The target is the FAD assembly factor SdhE from Wigglesworthia glossinidia brevipalpis. Its binding site spans helices and adjoining loops, and the binder is a nanobody.

Target sequence: MKIKNKSMVYWSCRRGMLELDIIINNFFKKEFDFLSNKEKIFFVNMLSYDDIYLYKCLIFNYEPKNKKIKKIIKLIKRSSFSFS

Starting nanobody: EVQLVESGGGVVQPGGSLRLSCAASGFSLNALGSYWYRQAAGIERELIASITSSRLPLYVDSVKGRFTISRDNSENTMYLQMNSLRAEDTGLYYCAALLLNPENGRLRRYWGQGTLVTVSS

The predicted pose of the binder on its target:
């Protein structure tokens, strides 16, 4: 499936929690265009999850069971956090 | 200078209570949420509680119902009330905060030095 409406994806990256808004929006701006088509689909599907679930996965160290979500969460975390 | 200082650790019997404090300076605790971690001997630090930028408290299952995270914004201080303590709660407790590096847009965790909690009979 080809992503034809990048501006709709852009607006879906905006979240009600500041931590998520920073993480997801920065990843989208920097990395989205370089993702494979599969990874773009995984990212867009991830955006359908609510803020609490995404917070748990990205910040609270919850391991998602779904392999597609797990893969995109790992990519986002590697891009978004500095090592100590 | 960004600084986090934990206090309130000590020795307590099973079933007892302790209240930990984390005083922050050089930044606001309300910015990107605040976190409590603990580290038992031989284990990596684990996140056990957070209070989000939207003031929502979150806990891991092992402490839910026994621990309460809170924040006093006027004192730039976060707390962890620990009730019904168990031997497995023994460890070094750290507070942490996420700060955004404006030069590269990445987040970094800053840590305090830790405060020791020992639960023993």

Numbering runs sequentially along each chain, not by an antibody scheme. Every structure and binding effect described here is computed, not measured.

Problem: The binder's CDR3 residue Leu107 rests against target Ile23 and Phe81 and pairs its backbone with Ser80 and Ser82. What does L107F do?

Solution: Predicted affinity decreases, so leucine stays. The ring adds target Ile22, but binder Ser53 loses hydrogen bonds to target Leu18 and Glu19. The extra bulk may shift how this design sits.

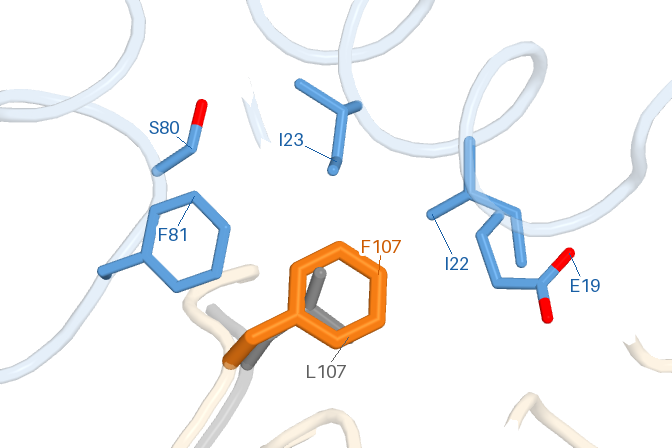
L107F is shown with the old side chain gray, the new one orange, and target residues including Ile22, Ile23 and Phe81 blue. In every panel, a dashed line is a polar contact in that particular model; the description keeps to bonds found in a majority of the models.

Problem: Binder Ser54 in CDR2 grazes target Gly16 and Met17, while Leu98 in CDR3 contacts target Phe81. How does a mutant with S54M and L98I fare?

Solution: Predicted affinity barely moves, and neither is kept. Methionine packs against target Met17, while isoleucine nearly loses Phe81, so gain and loss may cancel.

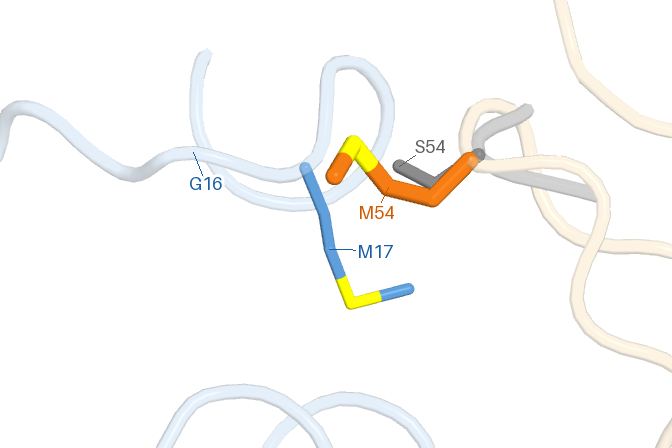
S54M is shown beside target Gly16 and Met17.

Problem: In CDR2, Thr52 touches target Met17 and Tyr55, and binder Arg55 has no steady partner. CDR3's Arg106 hydrogen-bonds to the target backbone at Arg78, Ser79 and Phe81. What follows from T52S, R55D and R106L?

Solution: Predicted affinity is about the same, and the starting design stands. The new serine retains only target Tyr55, while the leucine lies against Ser80 and Ser82 without arginine's hydrogen bonds. The separate effects are unresolved.

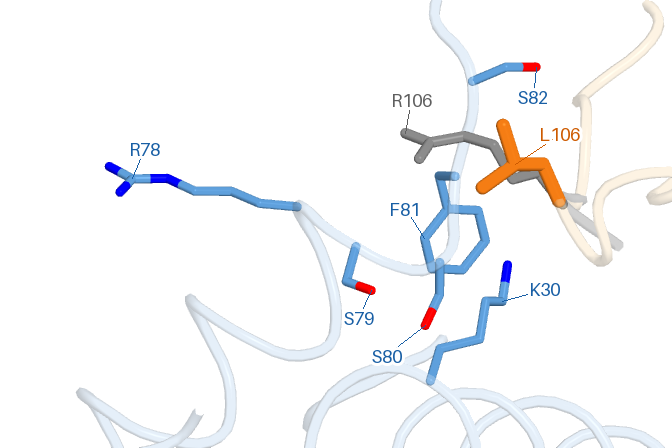
R106L appears with target Lys30 and Arg78 through Ser82.

Problem: What if binder Thr52, lying against target Met17 and Tyr55, undergoes the substitution T52H?

Solution: Predicted affinity decreases sharply, and the mutant is dropped. No reliable pose emerges, so it is only an inference that the ring is too large for this spot.

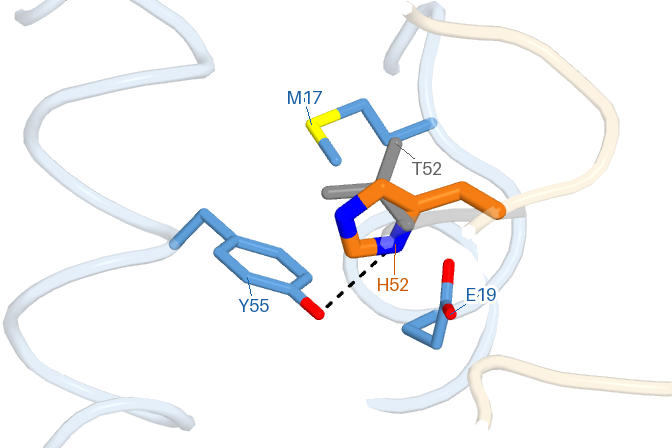
T52H is shown with target Met17, Glu19 and Tyr55.

Problem: Binder Arg106 bonds to the target backbone around Ser79 and touches Ser80. What does R106L do alone?

Solution: Predicted affinity decreases, so arginine stays. Leucine contacts target Ser80 and Ser82, but its side chain cannot donate hydrogen bonds. That is the likely cost, which the accompanying substitutions may have offset earlier.

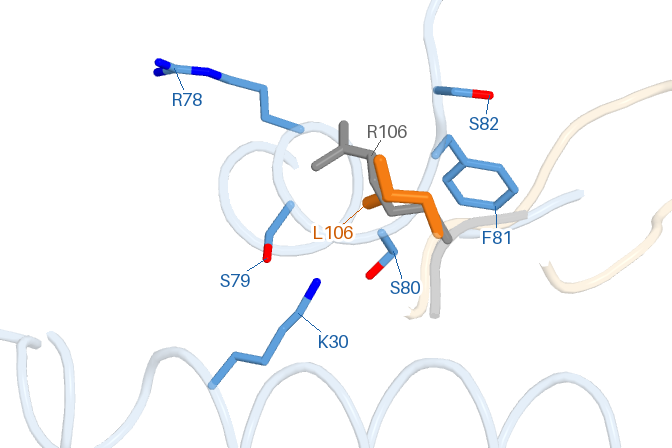
R106L is drawn with target Arg78 through Ser82.

Problem: Arg109, in the binder's CDR3, hydrogen-bonds to the backbone of target Ile59. What is the effect of R109I?

Solution: The mutant is set aside with decreased predicted affinity and no dependable pose. Isoleucine's side chain cannot make that bond, but the triple mutant lost it without evident harm, so the explanation is incomplete.

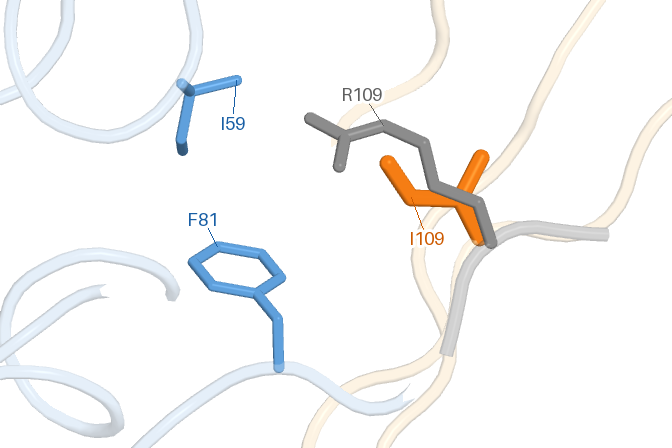
R109I appears with target Ile59 and Phe81.

Problem: Binder Thr52 contacts target Met17 and Tyr55, and binder Ser54 only brushes target Gly16 and Met17. How do T52S and S54T work together?

Solution: Predicted affinity increases, making this the best design so far. Binder Ser52 keeps target Tyr55, Thr54 takes over the contact with target Met17, and binder Leu58 reaches target Lys56. In effect a methyl group moves along CDR2, perhaps improving the fit, though neither substitution can be credited alone.

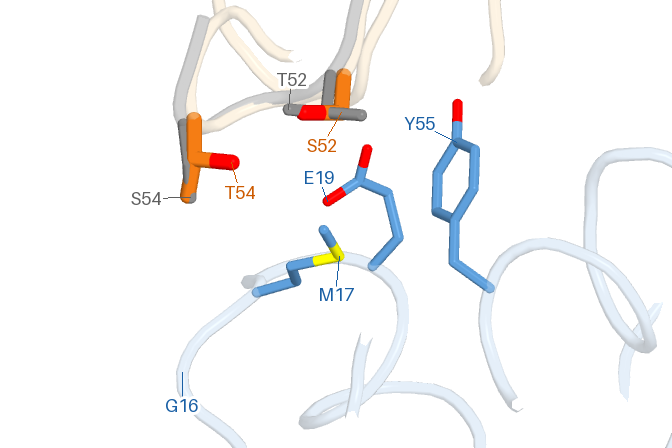
T52S and S54T are shown with target Gly16, Met17, Glu19 and Tyr55.

Problem: In this new design, CDR3's Arg108 skims target Ser82 and Ser84. Does R108V matter?

Solution: There is little change in predicted affinity, and arginine remains. Valine packs against target Ser84, but lost hydrogen bonds to target Asn26 and Ser79 may offset that.

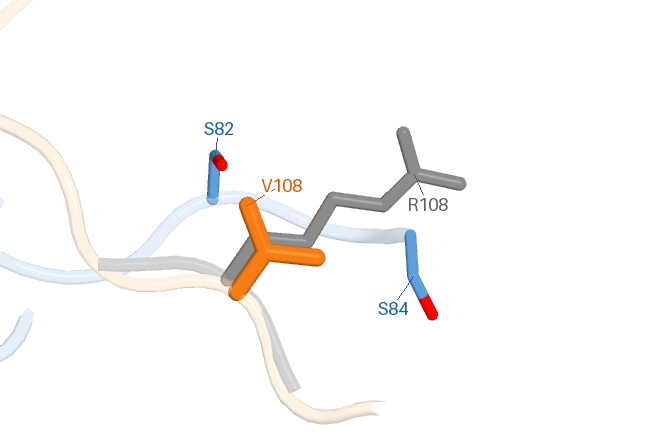
R108V is drawn beside target Ser82 and Ser84.

Problem: CDR2's Leu56 touches target Ile52. Binder Arg106 bonds to the backbone of target Ser79 but lies near the target's Lys30, also positive. What do L56Y and R106L bring?

Solution: Predicted affinity holds roughly level, and neither is adopted. Tyrosine keeps target Ile52, and leucine meets Ser80 and Ser82. Relief of charge repulsion might balance the lost bond.

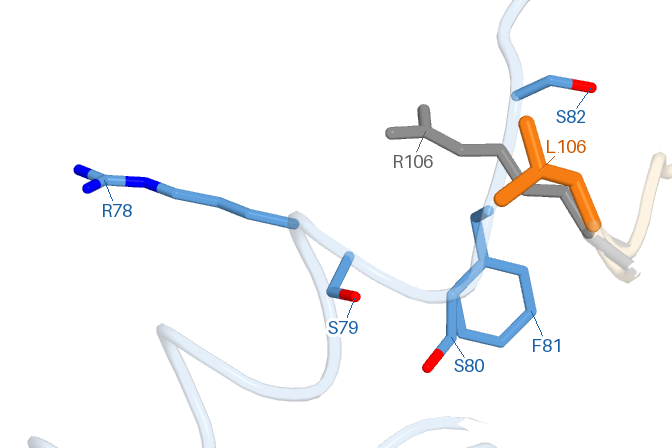
R106L appears beside target Arg78 through Ser82.

Problem: Gly33 in the binder's CDR1 scarcely reaches target Glu19. What happens with G33S?

Solution: Predicted affinity increases, and this becomes the best design so far. Serine packs against target Glu19, bonds to it through both backbone and side chain, and also bonds to target Tyr55. Its small hydroxyl probably satisfies polar groups that glycine could not.

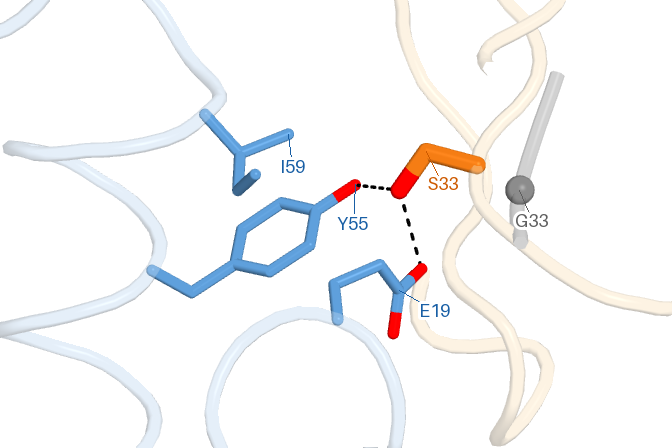
G33S is shown with target Glu19, Tyr55 and Ile59.

Problem: CDR2's Ser53 hydrogen-bonds to target Glu19 and the Leu18 backbone. Binder Arg106 bonds to target Ser79, and binder Arg108 now touches target Ser84. What comes of S53K, R106L and R108T?

Solution: Together they decrease predicted affinity and are discarded. Lysine retains only its backbone bond to target Glu19, and leucine loses the Ser79 bond, although threonine bonds to target Ser82 and touches Phe83. The lost hydrogen bonds plausibly outweigh the gains, but no single cause is isolated.

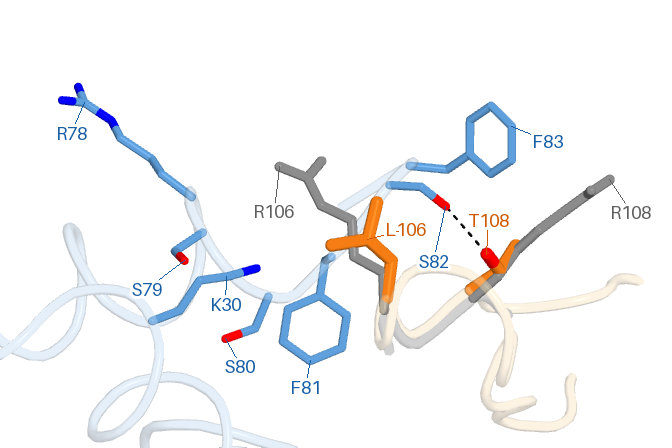
R106L and R108T appear with target Lys30 and Arg78 through Phe83.

Problem: Binder Leu107 still sits against target Ile23 and Phe81. With CDR1 and CDR2 altered, how does L107F fare?

Solution: Predicted affinity is essentially unchanged, so leucine stays. The ring adds target Glu19 and Ile22, while bonds to target Tyr55 and Asn26 are lost elsewhere. Binder Ser53 keeps its bonds this time, which may explain why the earlier penalty disappears.

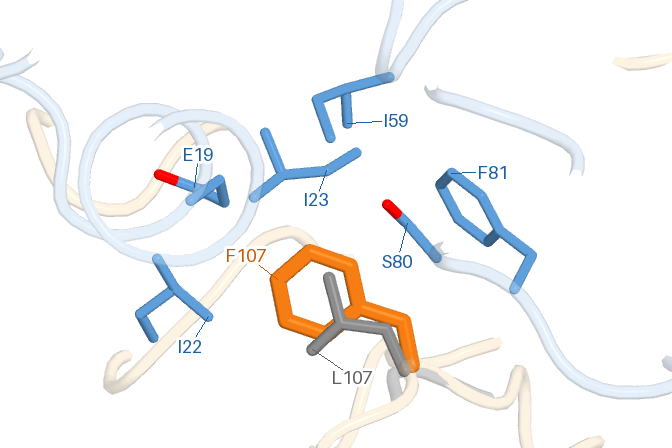
L107F is drawn with target Glu19, Ile22, Ile23 and Phe81.

Problem: CDR1's Ala31 grazes target Leu18, binder Leu107 contacts target Ile23 and Phe81, and binder Arg108 meets target Ser84. What about A31K, L107F and R108V?

Solution: No clear shift in predicted affinity results, and none is retained. Lysine and valine touch what their predecessors did. The ring again adds target Glu19 and Ile22, perhaps offset by a lost bond to target Asn26.

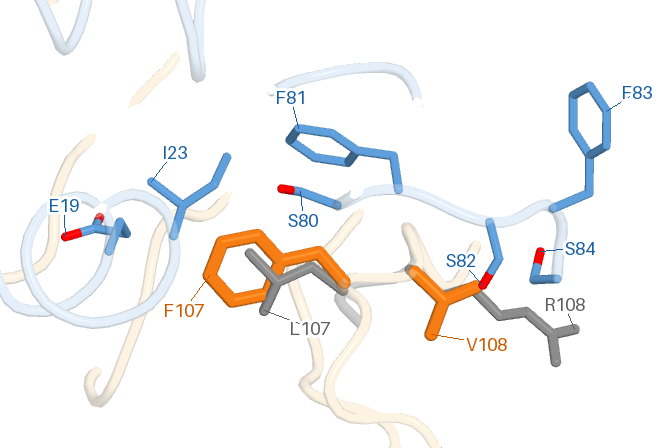
L107F and R108V are shown with target Glu19, Ile23 and Ser80 through Ser84.

Problem: CDR1's Ser28 and Leu29 make no lasting target contact, unlike binder Leu107 beside target Ile23 and Phe81. How do S28A, L29I and L107F combine?

Solution: The mutant roughly matches the best design so far in predicted affinity and does not replace it. Both CDR1 positions remain out of contact, and the ring behaves as it did alone on this design, suggesting they add little.

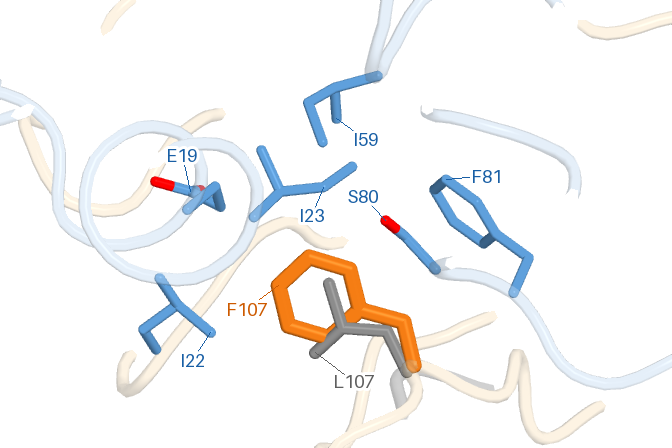
L107F appears with target Glu19, Ile22, Ile23 and Phe81.

Problem: Binder Ala31 brushes target Leu18, CDR3's Pro102 has no steady partner, and binder Leu107 contacts target Ile23 and Phe81. What results from A31K, P102R and L107F?

Solution: Predicted affinity increases slightly, and all three are kept. The ring adds target Glu19 and Ile22 as before, lysine hardly reaches Leu18, and arginine finds no stable contact. These contacts do not explain the small gain.

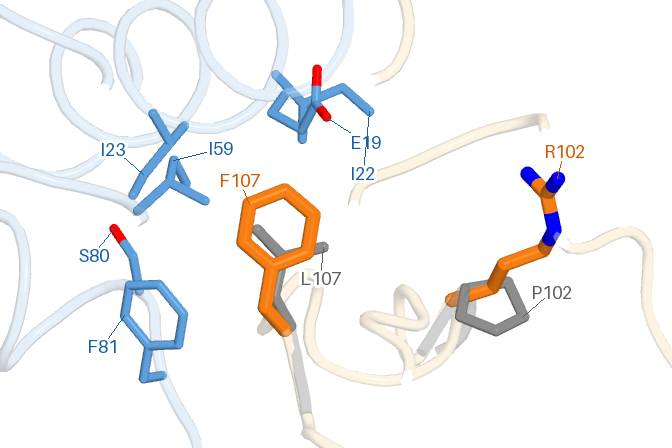
L107F and P102R are shown with target Glu19, Ile22, Ile23 and Phe81.

The best design overall carries A31K, G33S, T52S, S54T, P102R and L107F. Its interface is confidently modelled, and its predicted affinity is far above that of the start.

Final nanobody: EVQLVESGGGVVQPGGSLRLSCAASGFSLNKLSSYWYRQAAGIERELIASISSTRLPLYVDSVKGRFTISRDNSENTMYLQMNSLRAEDTGLYYCAALLLNRENGRFRRYWGQGTLVTVSS

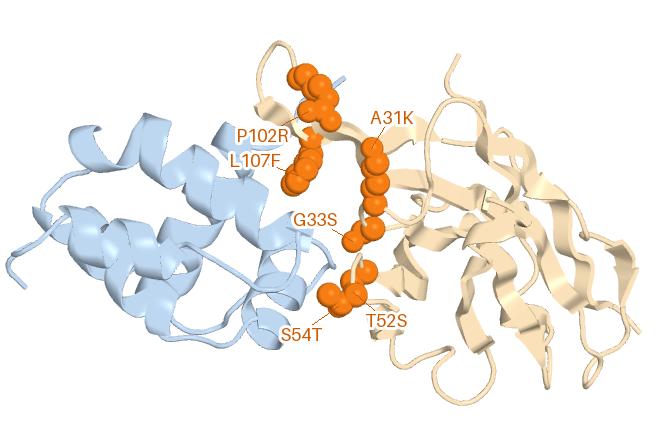
The final complex is shown with the target pale blue, the binder pale orange and the substituted side chains as orange spheres.

For this target, the predictions favor small hydroxyl-bearing binder residues around target Met17, Glu19 and Tyr55: serine at 33 and 53, and Ser52 paired with Thr54. Binder Leu47, Leu58 and Val60 supply a hydrophobic surface for target Phe60. In CDR3, the predictions favor a hydrophobic residue at 107 against target Ile23 and Phe81, with phenylalanine tolerated only after the CDR1 and CDR2 changes, and arginines at 106 and 109 that can reach the target backbone. They argue against histidine at 52, against replacing either arginine alone with a hydrophobic residue and, less certainly, against giving up the hydrogen bonds of binder Ser53.